# Side-chain chemistry of a minibinder against a cyanobacterial DUF3539 protein

The site on this DUF3539 family protein from Cyanobacteriota poses a mixed chemical problem. Aromatic and aliphatic side chains lie alongside serines and arginines, so a binder must cover nonpolar surface while compensating polar groups for the water they lose.

The target sequence is: MNHQSNETYLNHPTFGLLYRICLIENDRELFTTLYAQRLFFIVVITSGNLTFEPISRSDARLLVENRLRKLRQSNVSHEYQKLNQVYQQTFQ

The starting design, a helical minibinder of 67 residues, is: SNIVEELRKVVNITLSDDDLNNDEKIDVLKLVLGMLYAINVPPYLEEAKEQLIKETIKAIAEVMARQ

Structure prediction before any mutation:
């Protein structure tokens, strides 16, 4: 039983509320802002520490597209459909 | 890292982001500029903040000048 608490939101001290898009790898997750000028961050969550690395929309799009390909190849259709909906809403 | 460095990274990645058109770049740069005016920084960061404000204003003007 390895339950992971996938936090949907994080509060960035400067950029405000961030929304979780997906896991990238290991302890790295992709987050975005909720306002029209979308910013993107790789977030590393370690014991008591958060680090935020800004990345371009182009790089964020590629990371999500790569994750979608992996999910389709692994036949994880429910997770794929949810992420694809987020992808369409985020990058349209 | 410090907040001025984080905002500078956002400016730099925005200017080089091939996924953004010029209007979208300007919108992000205006957001950064608004944050710079709103934040309070320790005294040792005041010069860096002022410099980034000037650079961001210049970047907006340069992007606006493009077709």
């Amino acid at each position: 039983m390895n339950h992971q608490s996938n936090e949907t939101y994080l509060n960035h001290p400067t950029f405000g509320l961030l929304y979780r898009i997906c896991l990238i790898e290991n302890d790295r997750e992709l987050f975005t802002t909720l306002y029209a000028q979308r910013l993107f961050f790789i977030v590393v969550i370690t014991s008591g520490n958060l680090t935020f690395e800004p990345i371009s929309r182009s790089d964020a799009r590629l990371l999500v597209e790569n994750r979608l390909r992996k999910l389709r190849q692994s036949n994880v259709s429910h997770e794929y459909q949810k992420l694809n909906q987020v992808y369409q809403q985020t990058f349209q | 890292s410090n907040i001025v460095e984080e905002l500078r990274k956002v400016v730099n990645i925005t200017l080089s982001d091939d996924d953004l058109n010029n209007d979208e770049k300007i919108d992000v740069l205006k957001l950064v500029l608004g944050m710079l005016y709103a934040i309070n920084v320790p005294p040792y960061l005041e010069e860096a903040k002022e410099q980034l404000i000037k650079e961001t204003i210049k970047a907006i003007a340069e992007v606006m000048a493009r077709q």

Each design modifies the best one so far, called the working design. All structures and outcomes here reflect a computed view of the interface, and none is a laboratory measurement.

## D19W+D27N

In brief, the prediction for D19W+D27N is far worse. In the starting design, binder loop residue D19 lies against target R57 and S58 and forms salt bridges with R57 and R61, while binder D27, in helix 2, meets target Q37. The variant has no reliable placement. Trading a carboxylate for a bulky indole beside arginines is a plausible cause, although D27N may contribute.

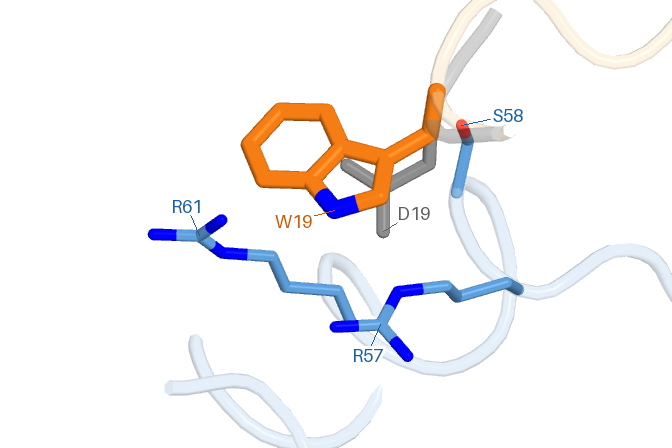
D19W near target R57, S58 and R61, with the old side chain gray, the new one orange and target residues blue. In every panel, a dashed line is a polar contact in that particular model; some don't hold up in repeat predictions, and the text doesn't count them.

## I13Y+D19Q

The predicted affinity with I13Y+D19Q falls far below that of the working design. Binder I13, in helix 1, rests on target P54, I55 and S56, where tyrosine may be too large, and glutamine at binder position 19 cannot form salt bridges. Neither explanation can be checked, since the modelled complex is uncertain.

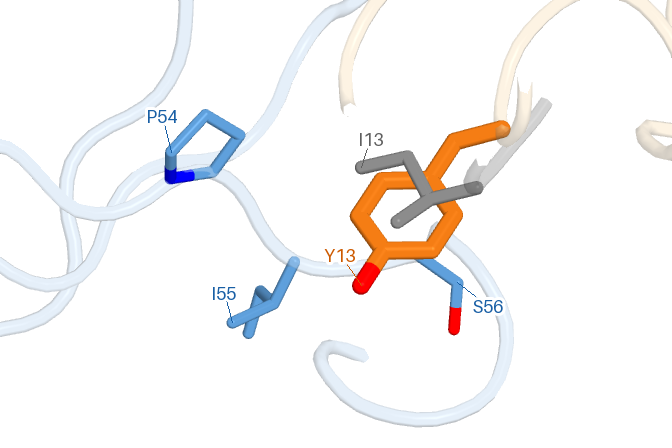
I13Y beside target P54, I55 and S56.

## E24D+L31F

With E24D+L31F, the modelled complex seems about as tightly bound, and the starting design is retained. Both positions lie in helix 2. The shorter aspartate loses the salt bridge to target R57, whereas phenylalanine keeps leucine's contact with target Y35 and adds Q37. Binder M35 also reaches target T14. Added packing may offset the lost ion pair, or both effects may be small.

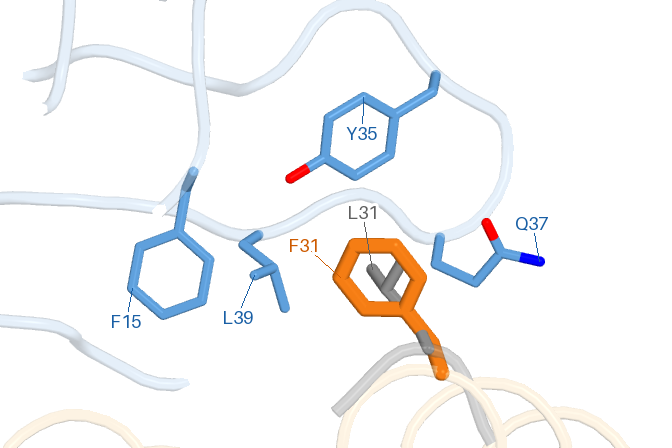
L31F among target F15, Y35, Q37 and L39.

## L7R+D17N

Predicted binding drops sharply with L7R+D17N, and no dependable complex emerges. Binder L7, in helix 1, normally touches target F15, a nonpolar setting that probably suits arginine poorly. Binder loop residue D17 sits against target S56 and R57 and hydrogen-bonds to the backbone of R57 and S58. These residues begin a helix, whose exposed amides would be expected to prefer a carboxylate to neutral asparagine.

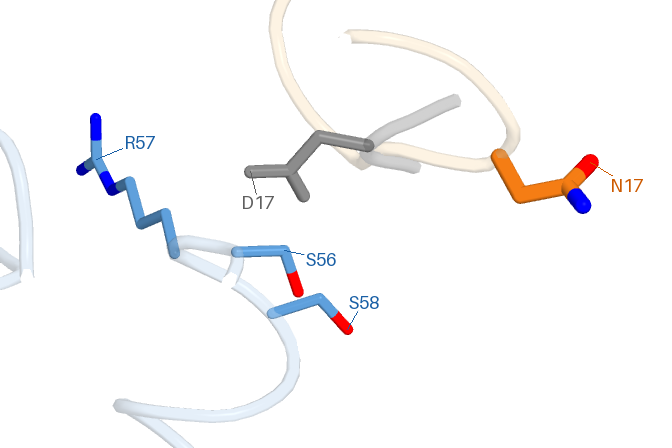
D17N, laid onto the earlier design's pose, with target S56, R57 and S58.

## V10I+D18P

In a word, the prediction for V10I+D18P is better. Binder V10, in helix 1, contacts target F15, L39 and P54; isoleucine, one carbon larger, keeps these and reaches F41. In the binder loop, D18 has no stable partner, whereas proline rests on target S58 and may stiffen the backbone between D17 and D19. Binder L31 also gains target L39. Either substitution could be responsible, and both enter the working design.

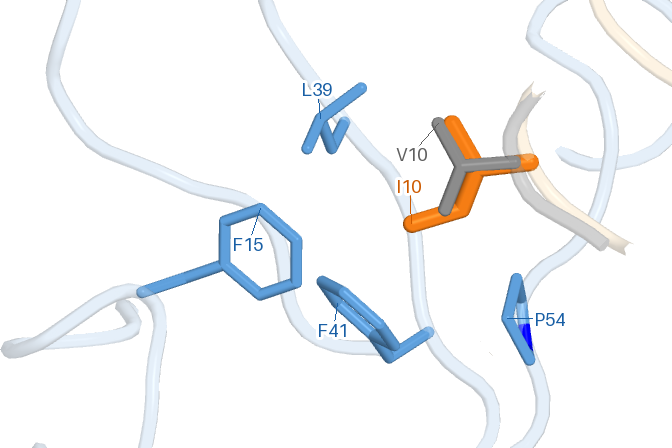
V10I among target F15, L39, F41 and P54.

## I10V+D19E

The computed affinity with I10V+D19E trails that of the working design. Valine gives up target F41, and binder L31 loses target L39. The longer E19 forms salt bridges with target R57 and R61, where D19 now pairs only with R61, but binder E24 loses its bridge to R57. Binder D17 also exchanges its bond to the target S58 backbone for another hydrogen bond to that residue. Looser packing and a rearranged polar network may both contribute.

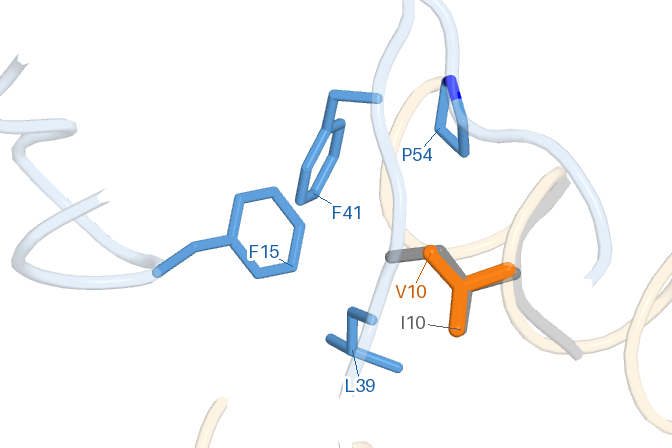
I10V among target F15, L39, F41 and P54.

## K9L+L20E

With K9L+L20E, the modelled complex seems far more loosely bound. Leucine at position 9 of helix 1 touches target P54, as lysine does. In the binder loop, L20 only grazes target R57, whereas E20 lies against it, and the salt bridge from binder E24 to R57 disappears. The acids may compete for that arginine. However, binder D17 gains a hydrogen bond to target S58 and binder V28 gains target L39, so the contacts do not explain so large a decline.

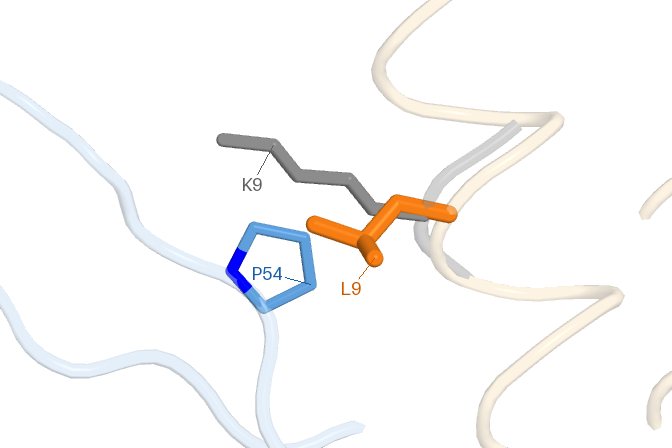
K9L beside target P54.

## I10F+D17Y

Expected binding falls steeply with I10F+D17Y, and the binder cannot be placed with confidence. Phenylalanine may overfill the space that isoleucine occupies among target F15, L39, F41 and P54. Tyrosine, however, removes the carboxylate that bonds to the target backbone, which could be sufficient by itself.

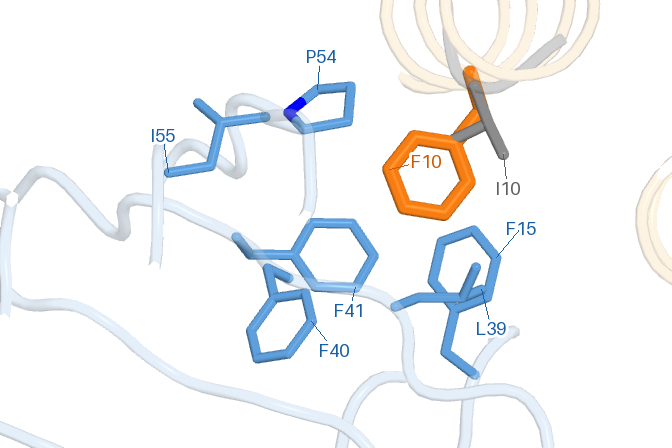
I10F with target F15, L39, F40, F41, P54 and I55.

## D17G+P18I

The computed verdict on D17G+P18I is far worse. Glycine has no side chain to offer the backbone of target R57 and S58, and isoleucine replaces the proline that rests on S58. Both probably make the binder loop more flexible, although there is no trustworthy structure to confirm this.

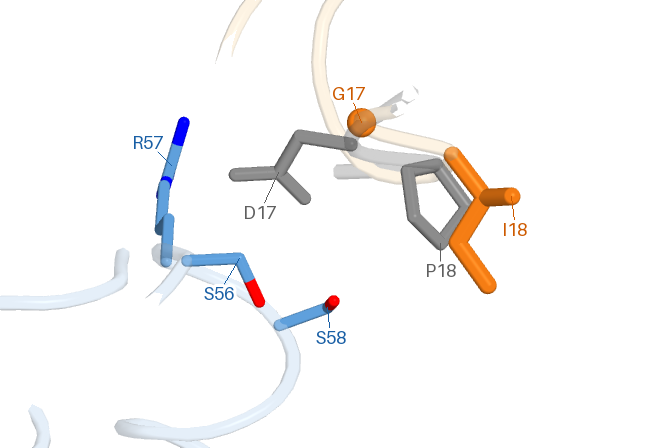
D17G+P18I beside target S56, R57 and S58.

## D17W+L31F

The affinity predicted for D17W+L31F lags far behind that of the working design, with no settled binding geometry. Binder L31 contacts target Y35 and L39 beforehand, and phenylalanine there is tolerated alongside E24D. Suspicion therefore falls mainly on tryptophan, which cannot accept the backbone hydrogen bonds that aspartate does.

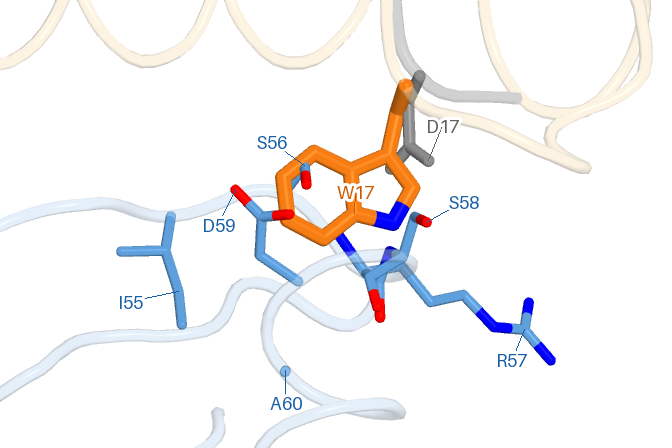
D17W, laid onto the earlier design's pose, with target I55, S56, R57, S58, D59 and A60.

## D17Y+D27Y

With D17Y+D27Y, the predicted complex appears much less tightly bound, and its arrangement is unresolved. Binder D27 only brushes target Q37 in the working design, so the lost hydrogen bonds of D17 are the likelier cause. Removing both acids may also weaken attraction to the target's arginines.

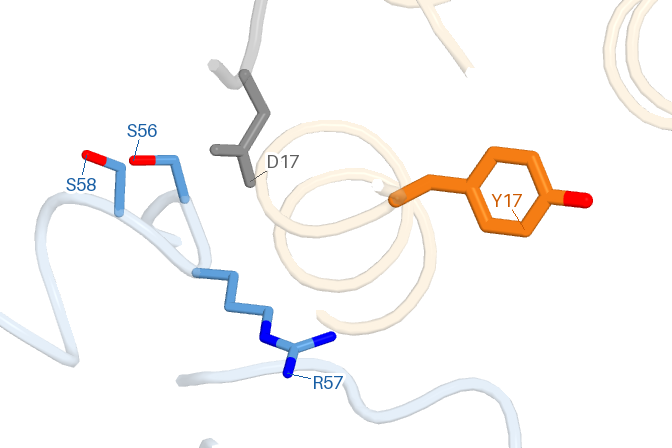
D17Y, laid onto the earlier design's pose, with target S56, R57 and S58.

## I3V+M64K

Predicted binding rises with I3V+M64K. Valine, near the start of helix 1, touches target T14 just as isoleucine does, and position 64 in helix 3 has no persistent target contact as methionine or lysine. The contacts leave the gain unexplained. Both substitutions join the working design.

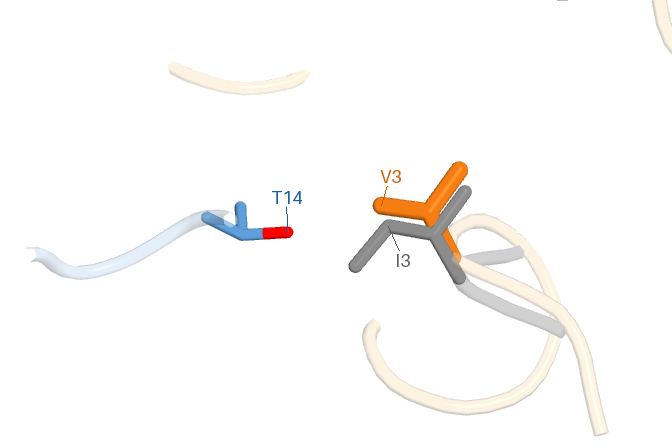
I3V beside target T14.

## N22L+Y37N

Summed up in a word, the prediction for N22L+Y37N is neutral. Neither of these helix 2 positions engages the target steadily before or after substitution, which probably explains why marked changes in polarity matter so little. The working design is unchanged.

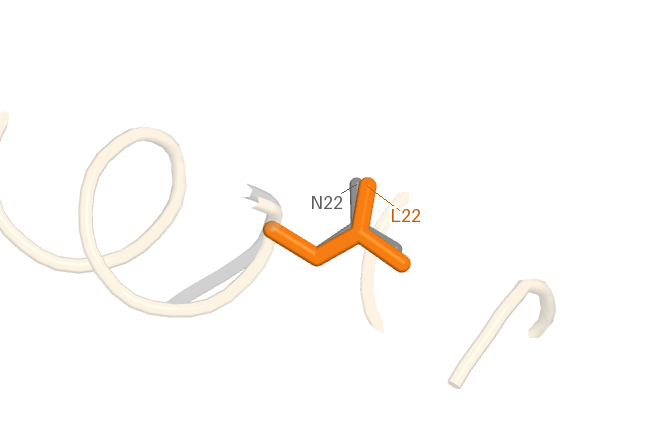
N22L, with no target residue close enough to be drawn.

## L20I+L31P

The modelled affinity with L20I+L31P falls far short of that of the working design. Binder I20 meets target R57 more fully than leucine does, while position 31 exchanges target L39 for Q37. Binder V28 picks up target L39, and binder V3 loses target T14. Proline lacks an amide hydrogen and may distort helix 2, although its effect is not isolated.

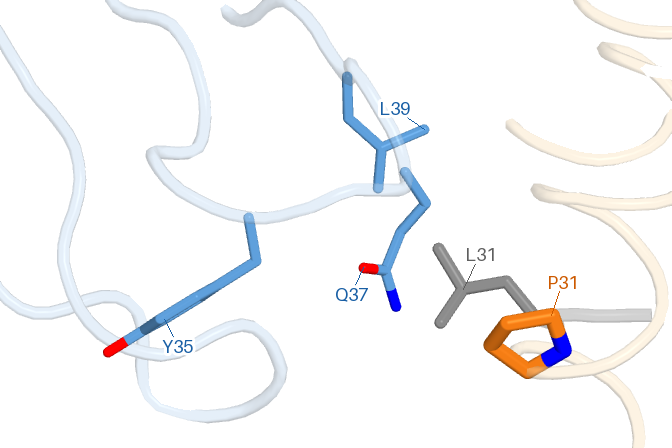
L31P near target Y35, Q37 and L39.

## E6T+N22L

With E6T+N22L, the computed complex seems more tightly bound. Binder E6, in helix 1, hydrogen-bonds to target H12 and touches P54. Threonine gives up that bond but lies against target F15 as well as P54, plausibly because a short, uncharged side chain suits this nonpolar patch. Binder position 22 still has no stable partner, and N22L appears in the earlier neutral pair, which points to E6T without proving it. Both are carried forward.

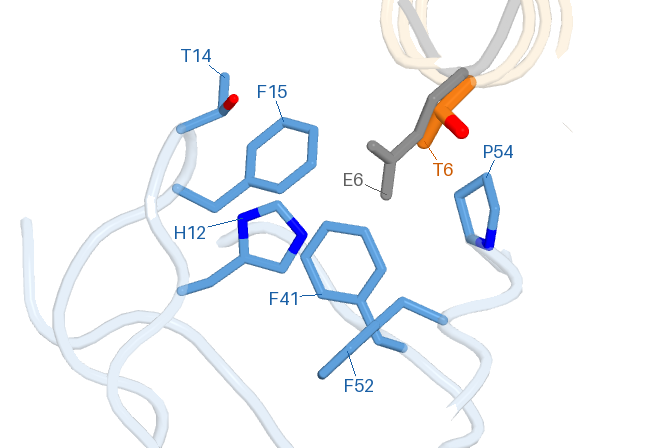
E6T with target H12, T14, F15, F41, F52 and P54.

## V3Y+D17Y

Binding is predicted to decline greatly with V3Y+D17Y, so the working design stands. Tyrosine replaces both the small valine against target T14 and the aspartate bonded to the backbone of target R57 and S58. No credible placement results, as in every other design that replaces D17.

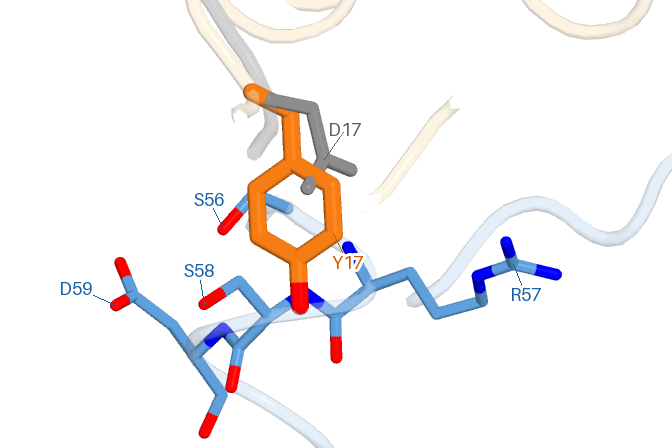
D17Y, laid onto the earlier design's pose, with target S56, R57, S58 and D59.

## I3V+E6T+V10I+D18P+N22L+M64K

The best design overall combines these substitutions, has a confidently modelled interface and is predicted to bind far better than the start.

Its sequence is: SNVVETLRKIVNITLSDPDLNLDEKIDVLKLVLGMLYAINVPPYLEEAKEQLIKETIKAIAEVKARQ

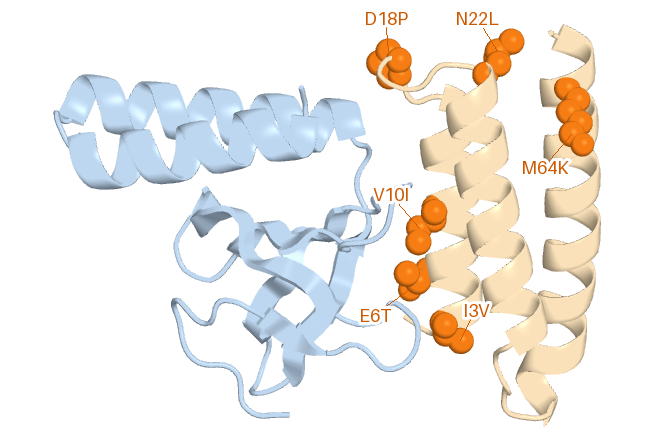
The whole final complex, with the target pale blue, the binder pale orange and side chains that differ from the start as orange spheres.

The predictions favor compact, largely nonpolar side chains where binder helix 1 meets target F15, L39, F41 and P54: threonine at 6, leucine at 7 and isoleucine at 10 and 13. Binder K9 pairs with target E53 alongside. From helix 2, M35 meets target F15, and L31 covers target Y35 and L39, at a position where phenylalanine also appears tolerable.

At the target helix bearing R57, S58 and R61, they favor an acidic binder loop, with D17 accepting backbone hydrogen bonds, P18 against the serine and D19 paired with target R61. Every design replacing D17 or D19 fares worse, although always with a second substitution present. The salt bridge from binder E24 seems more dispensable. With the same caution about paired substitutions, the predictions discourage aromatic bulk at binder positions 10 and 13, arginine at 7, the combination K9L+L20E, and proline at 31 within helix 2.